Mutating a nanobody against a Cellvibrio antirestriction protein

The target was an antirestriction protein from an unclassified Cellvibrio, possibly one domain of it: MSTEVASTSSIVATVVPGHLRAATLPKKFPGIFLVFESLVYRYLEVFTDDYKGGYWEFVDLSNGGFYMSLNSNARFYLSIASNGFEGEMTADAASLVVNMFAIGQLANEHKTDYLIELYHLLREFVGEHPEANRILCAID

The starting binder was this nanobody, numbered sequentially along its chain: QVQLVESGGGLVQAGGSLRLSCAASGSSTRILVSGWYRQAPGKQRELVAAINFQGLIEYADSVKGRFTLSRDNAKNTVYLQMNSLKPEDTAVYYCNVQDLETYWGQGTQVTVSS

The two are predicted to dock like this:
Amino acid sequence: MSTEVASTSSIVATVVPGHLRAATLPKKFPGIFLVFESLVYRYLEVFTDDYKGGYWEFVDLSNGGFYMSLNSNARFYLSIASNGFEGEMTADAASLVVNMFAIGQLANEHKTDYLIELYHLLREFVGEHPEANRILCAID
Amino acid sequence: QVQLVESGGGLVQAGGSLRLSCAASGSSTRILVSGWYRQAPGKQRELVAAINFQGLIEYADSVKGRFTLSRDNAKNTVYLQMNSLKPEDTAVYYCNVQDLETYWGQGTQVTVSS
């Protein structure tokens, strides 16, 4: 039998172009996009002293998921009181953590099938991420 | 703890106006978003209008141009001015204040008769 090299990713991430940004969050989070955006920023502020603002890219996932990703080469030390997590990760991994918290909170508050599905779609992408174990521990 | 005091609901004829207010109180709270949602019988709660800490405002498409959200930061109060009211606007209106915890008012009935 031939040996296959295992594929490490089947979900493609595409950065939303600048001219489409203004319409993106209202379309993805109708009626709650201000809340979503504000929660993402607030969770990062609470979880780390390393966040000083910055530019966030909007990322579409080929499975239908979405997240905001902080465009930074810095590493962030996260401390999450609710589950006791402490650890360092890339800005993209930290972004995934805070997006999962934000979407999870909104799904719990609004209880829509759409938000529940977004959470699971993003979690699938996290499972393919190079820092998957760290991210999954942070959101547990 | 944030406490919310709502006022301004009631019965009004179509084409009329109402003004809702919601005063938030509580120790040392940083409010991220505040505003109004509404729920008609048998329907899901939906956004009416919200304002974030930077002053950006989101309106539901169904109320744009008719409803105006405003904020008085000194009183920690948001106002919803509802003009050109339609029977479809009939619902219980809920004040909402969002931080890392979410807070809801008790709701105020708005009824628009034809």
């Amino acid at each position: 039998m031939s040996t296959e090299v295992a594929s490490t990713s089947s979900i493609v991430a595409t950065v939303v172009p600048g001219h489409l940004r203004a319409a993106t969050l209202p379309k993805k989070f109708p009626g709650i996009f201000l809340v979503f955006e504000s929660l993402v920023y607030r969770y990062l502020e609470v979880f780390t002293d390393d966040y000083k603002g910055g530019y966030w890219e909007f990322v579409d996932l080929s499975n239908g998921g979405f997240y905001m990703s902080l465009n930074s080469n810095a590493r962030f030390y996260l401390s999450i009181a609710s589950n006791g997590f402490e650890g360092e990760m890339t800005a993209d991994a930290a972004s995934l953590v805070v997006n999962m918290f934000a979407i999870g909170q909104l799904a719990n508050e609004h209880k829509t099938d759409y938000l529940i599905e977004l959470y699971h779609l993003l979690r699938e992408f996290v499972g393919e991420h190079p820092e998957a174990n760290r991210i999954l521990c942070a959101i547990d | 703890q944030v406490q919310l005091v709502e006022s301004g609901g009631g019965l009004v004829q179509a084409g009329g106006s109402l003004r809702l207010s919601c005063a938030a109180s509580g120790s040392s709270t940083r409010i991220l978003v505040s505003g109004w949602y509404r729920q008609a019988p048998g329907k899901q709660r939906e956004l009416v209008a919200a304002i974030n800490f930077q002053g950006l405002i989101e309106y539901a498409d169904s109320v744009k141009g008719r409803f105006t959200l405003s904020r008085d930061n000194a009183k920690n109060t948001v106002y919803l001015q509802m003009n050109s009211l339609k029977p479809e606007d009939t619902a219980v209106y809920y004040c909402n204040v969002q931080d890392l915890e979410t807070y809801w008012g008790q709701g105020t009935q708005v009824t628009v008769s034809s």

None of these binders was made or tested, so all structures and effects on binding are predictions.

The first variant changed binder leucine 32 to tyrosine in CDR1, alanine 50 to serine in CDR2 and leucine 100 to threonine in CDR3, and was predicted to destabilize the complex greatly. In the parent, Leu32 had rested against target Arg42, Ala50 had grazed target Leu34, and Leu100 had packed against target Arg42, Tyr43 and Val46. The variant could not be placed reliably on the target. A small polar threonine may have covered that patch poorly, but any of the mutations could have been responsible.

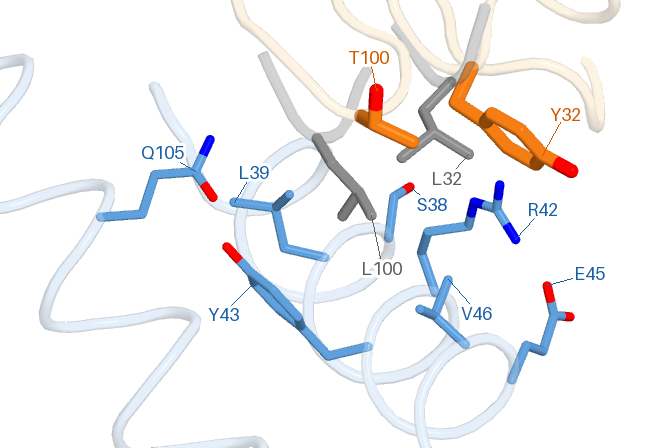
Leucine 100 to threonine and leucine 32 to tyrosine, overlaid on the parent's pose, with old side chains gray, new ones orange and target residues, including Arg42, Tyr43 and Val46, blue. Dashes in these pictures mark polar contacts in a single prediction; some don't hold up in repeat predictions, and the text doesn't count them.

In CDR3, glutamine 98 to tyrosine, leucine 100 to isoleucine and threonine 102 to serine were together predicted to stabilize the complex. Gln98 had packed only against target Val35, whereas Tyr98 also reached target Leu39 and Glu109 and hydrogen-bonded to the glutamate. Ile100 lost target Val46 but kept Arg42, Tyr43 and a backbone hydrogen bond to Gln105, while Ser102 drew back from target Glu109. A ring with a polar tip plausibly suited the mixed surface facing position 98, although its effect was not isolated. This variant became the parent.

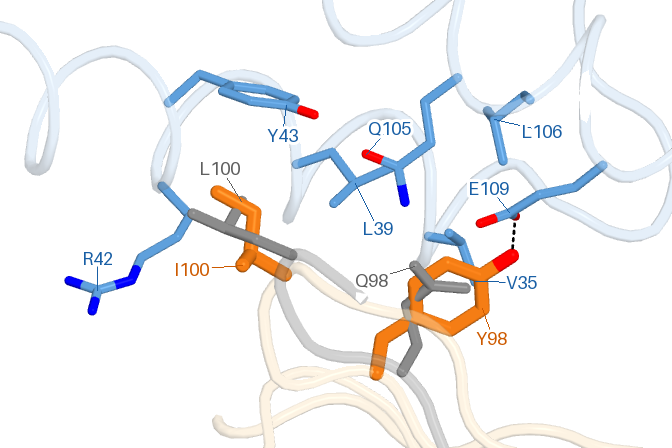
Leucine 100 to isoleucine and glutamine 98 to tyrosine, with target Val35, Leu39, Arg42, Tyr43 and Glu109.

Combining valine 33 to isoleucine in CDR1, glutamate 58 to leucine in CDR2 and aspartate 99 to glutamine in CDR3 was predicted to destabilize the complex severely. Val33 had lain against target Leu34 and Val35, and Asp99 had only brushed target Arg42. Glu58 had packed along target Gly31, Phe33 and Leu34, hydrogen-bonding to the Gly31 backbone. Leucine cannot form that bond, which may partly explain why no dependable binding geometry emerged.

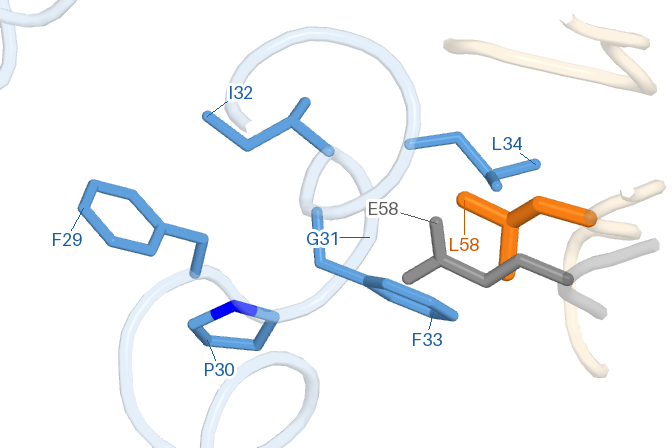
Glutamate 58 to leucine, with target Gly31, Phe33 and Leu34.

Isoleucine 51 to methionine, in CDR2, left the predicted stability of the complex essentially unchanged. Both hydrophobic residues made only glancing contact with target Leu34, so there was probably little to gain or lose. The parent kept Ile51.

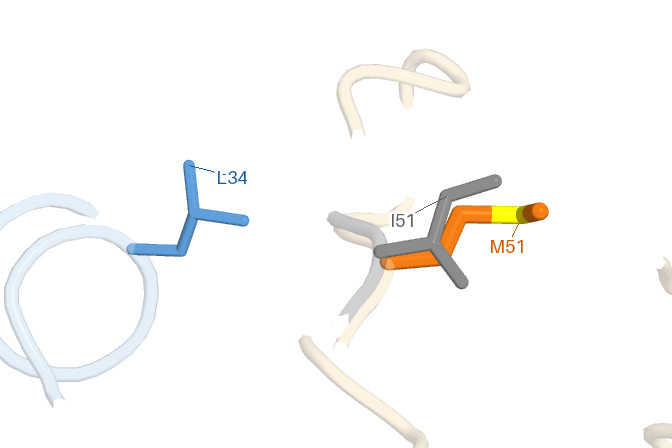
Isoleucine 51 to methionine, with target Leu34.

With tyrosine 98 to alanine and serine 102 to aspartate in CDR3, the prediction was a strongly destabilized complex with no trustworthy arrangement. Alanine removed the ring that had spanned target Val35, Leu39 and Glu109, along with its hydrogen bond. Aspartate put a negative charge where Ser102 had skimmed target Glu109. Lost packing and repulsion were both plausible causes.

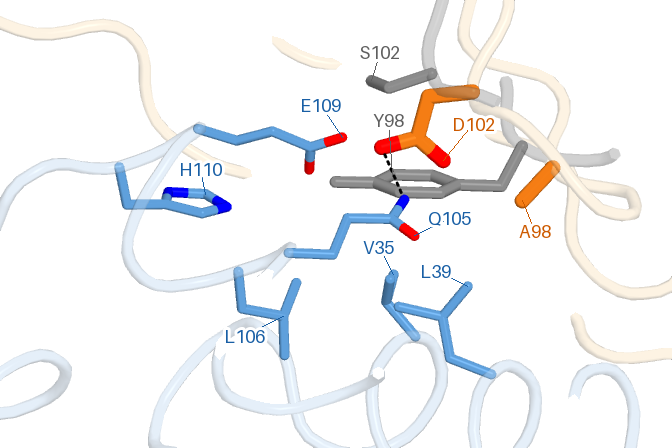
Tyrosine 98 to alanine and serine 102 to aspartate, with target Val35, Leu39 and Glu109.

On its own, glutamate 101 to aspartate in CDR3 was predicted to stabilize the complex. The mutation shortened the side chain and preserved its charge. Neither residue made a lasting contact with the target, so the contacts did not explain the gain. Asp101 was carried forward.

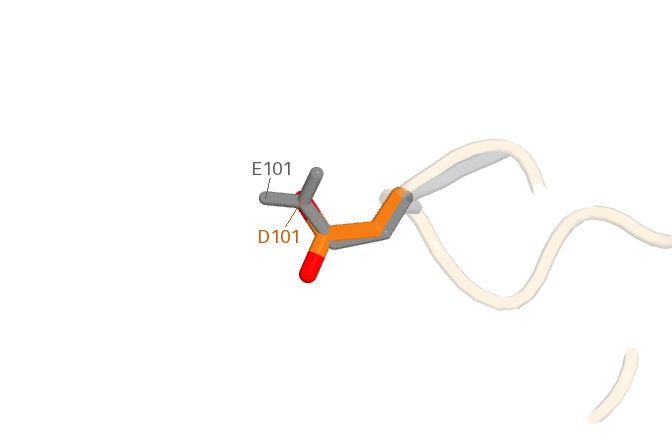
Glutamate 101 to aspartate, with no target residue near enough to be drawn.

The next variant carried isoleucine 57 to threonine and glutamate 58 to tyrosine in CDR2, plus serine 102 to lysine in CDR3, and was predicted to destabilize the complex greatly. Ile57 and Ser102 had only lightly touched target Leu34 and Glu109, respectively, whereas Glu58 had been bonded to the target loop at Gly31. A bulky ring in place of that carboxylate was therefore a reasonable suspect, but the variant gave no reliable structure in which to check.

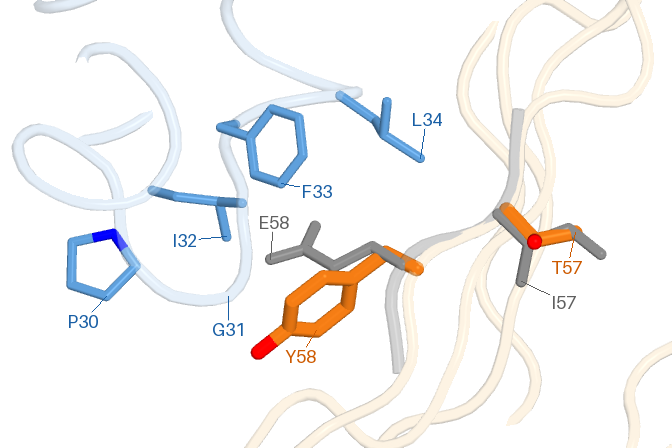
Glutamate 58 to tyrosine and isoleucine 57 to threonine, overlaid on the parent's pose, with target Gly31, Phe33 and Leu34.

Changing isoleucine 100 to alanine in CDR3 brought a large predicted destabilization. Ile100 had packed against target Arg42 and Tyr43 and made a backbone hydrogen bond to target Gln105. Ala100 retained just a faint contact with that glutamine. Because alanine has the same backbone groups, the larger side chain probably both supplied packing and held the loop in position for the bond.

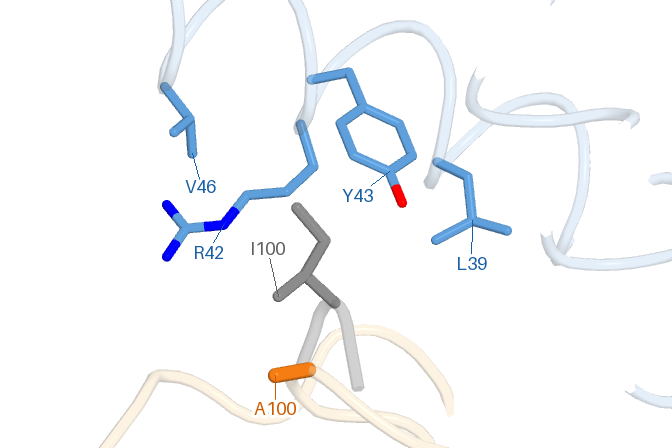
Isoleucine 100 to alanine, with target Leu39, Arg42, Tyr43 and Val46.

Valine 33 to histidine, alanine 50 to methionine and tyrosine 98 to lysine, one in each CDR, were jointly predicted to destabilize the complex severely, and the binder's placement became uncertain. Val33 and Tyr98 had both covered target Val35, and Ala50 had sat at the edge of target Leu34. Polar or charged replacements may have suited this hydrophobic surface poorly, and methionine may have crowded it.

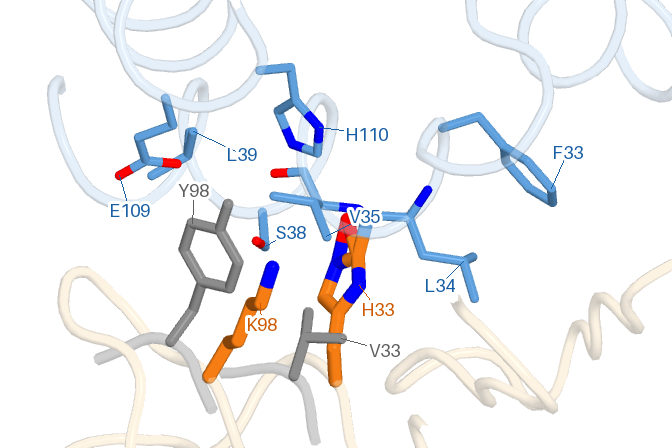
Tyrosine 98 to lysine and valine 33 to histidine, with target Leu34, Val35, Leu39 and Glu109.

Isoleucine 51 to methionine returned alongside phenylalanine 53 to serine, and this CDR2 pair was predicted to stabilize the complex. Position 51 still only grazed target Leu34, and position 53 had no consistent target contact before or after, so the contacts offered no explanation. Since Met51 alone had been neutral in an earlier parent, the gain may have come from Ser53 or from the combination. Both mutations entered the parent.

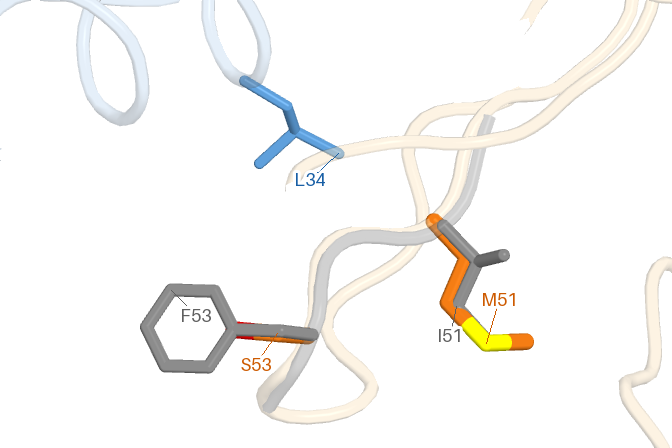
Isoleucine 51 to methionine and phenylalanine 53 to serine, with target Leu34.

Arginine 30 to tyrosine in CDR1, paired with asparagine 52 to serine in CDR2, was predicted to destabilize the complex. Arg30 had formed a salt bridge with target Glu45, despite lying near the like charge of target Arg42, while Tyr30 made no persistent contact. Asn52 had packed against target Leu34, but the shorter Ser52 merely brushed target Leu34 and Ser38. Either loss could have contributed.

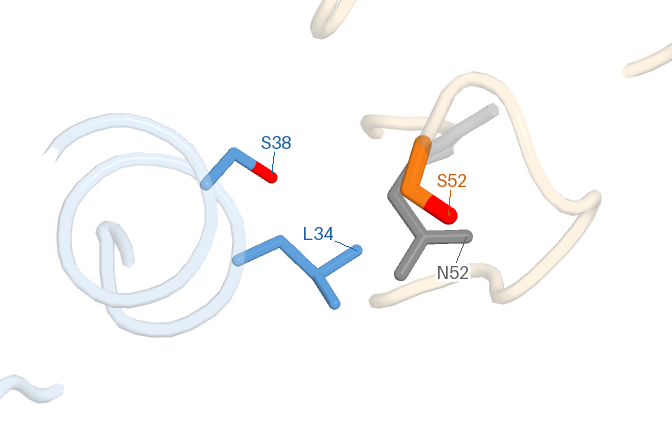
Asparagine 52 to serine, with target Leu34 and Ser38.

For arginine 30 to glutamine in CDR1 with serine 102 to threonine in CDR3, the prediction was again a destabilized complex. Gln30 exchanged the salt bridge to target Glu45 for a hydrogen bond to target Arg42, and Thr102 restored packing against target Glu109. These new contacts and the relief of repulsion apparently did not repay the lost salt bridge, although a cost from threonine could not be excluded.

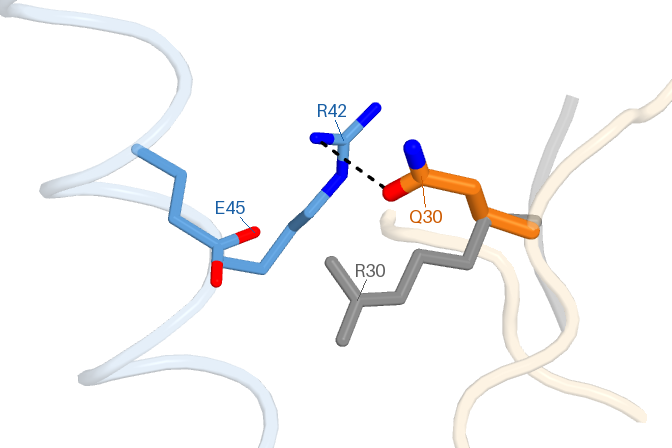
Arginine 30 to glutamine, with target Arg42 and Glu45.

A variant with threonine 29 to arginine in CDR1, leucine 56 to isoleucine in CDR2 and serine 102 to aspartate in CDR3 was predicted to destabilize the complex strongly. Thr29 had made no regular contact, and Arg29 just reached target Arg42. Ile56 lay against target Leu34, as leucine had. Asp102 pressed against target Glu109, which serine had hardly touched, bringing two negative charges together. That repulsion was the most visible liability, though it was not tested alone.

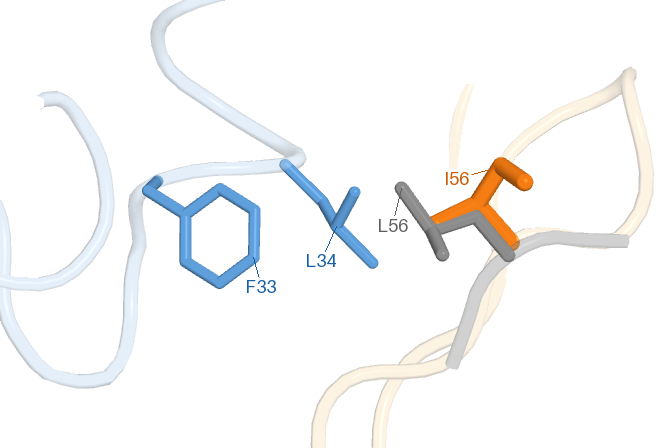
Leucine 56 to isoleucine, with target Phe33 and Leu34.

The single CDR3 mutation tyrosine 98 to arginine was predicted to destabilize the complex greatly and left no credible binding geometry. Arginine could in principle have paired with target Glu109, but tyrosine had also covered target Val35 and Leu39. A complementary charge seemed a poor substitute for that hydrophobic packing.

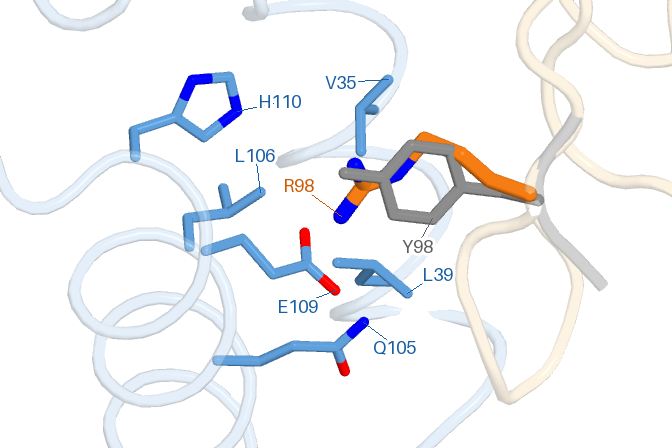
Tyrosine 98 to arginine, overlaid on the parent's pose, with target Val35, Leu39 and Glu109.

At the same position, tyrosine 98 to tryptophan was predicted to destabilize the complex, though less than arginine. Trp98 kept the packing against target Val35, Leu39 and Glu109 and extended it to Gln105 and Leu106, but lost the hydrogen bond to Glu109. Binder Ser102 and Trp104 bonded to that glutamate instead. Despite these added contacts, tyrosine's size and hydroxyl appeared to fit the site better.

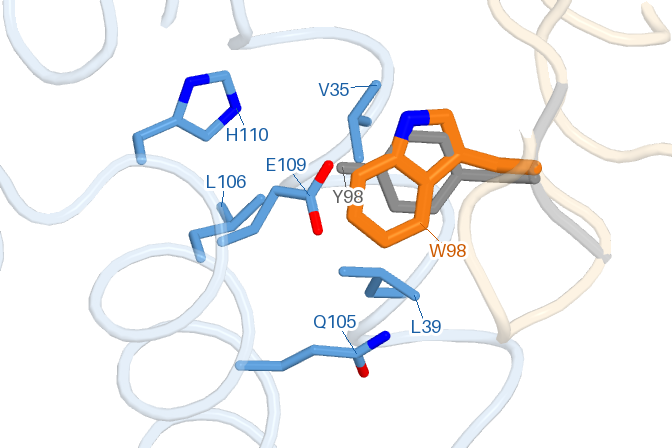
Tyrosine 98 to tryptophan, with target Val35, Leu39, Gln105, Leu106 and Glu109.

The best design overall combined isoleucine 51 to methionine, phenylalanine 53 to serine, glutamine 98 to tyrosine, leucine 100 to isoleucine, glutamate 101 to aspartate and threonine 102 to serine. It was predicted to form a far more stable complex than the starting nanobody, with a confidently modelled interface.

Its sequence was: QVQLVESGGGLVQAGGSLRLSCAASGSSTRILVSGWYRQAPGKQRELVAAMNSQGLIEYADSVKGRFTLSRDNAKNTVYLQMNSLKPEDTAVYYCNVYDIDSYWGQGTQVTVSS

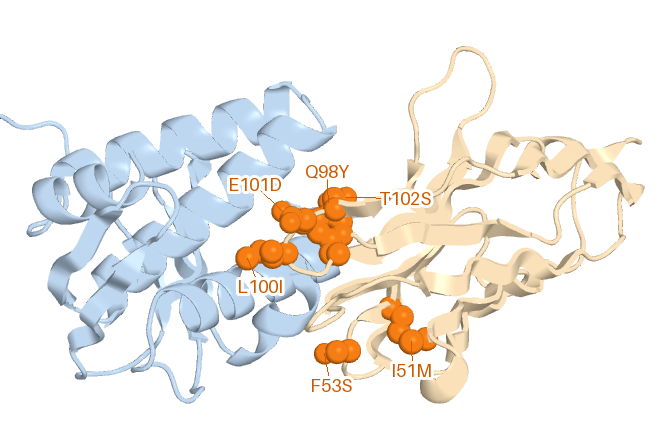
The whole final complex, with the target pale blue, the binder pale orange and side chains that differ from the start as orange spheres.

Against this target, the predictions favored a CDR3 that packed closely against the helices. Binder position 98 did best with tyrosine, which covered target Val35 and Leu39 and hydrogen-bonded to Glu109. Position 100 called for a substantial hydrophobic side chain, such as isoleucine, against target Arg42 and Tyr43. Single mutations argued against arginine or tryptophan at 98 and alanine at 100.

Less directly, the combined mutations favored keeping binder Arg30 for its salt bridge to target Glu45, Glu58 for its bond to the target Gly31 backbone, and a compact valine at 33 against target Leu34 and Val35. Binder Asn52 and Leu56 added packing on target Leu34, binder Leu32 met target Ser38 and Arg42, and framework Tyr37 and Leu47 met target Gly31. Binder Asp101 and the Met51 and Ser53 pair were favored without an evident interface reason. The predictions also favored a small neutral residue at 102, beside target Glu109, and avoiding charge there: every variant with aspartate or lysine at that position fared much worse, though each carried other mutations too.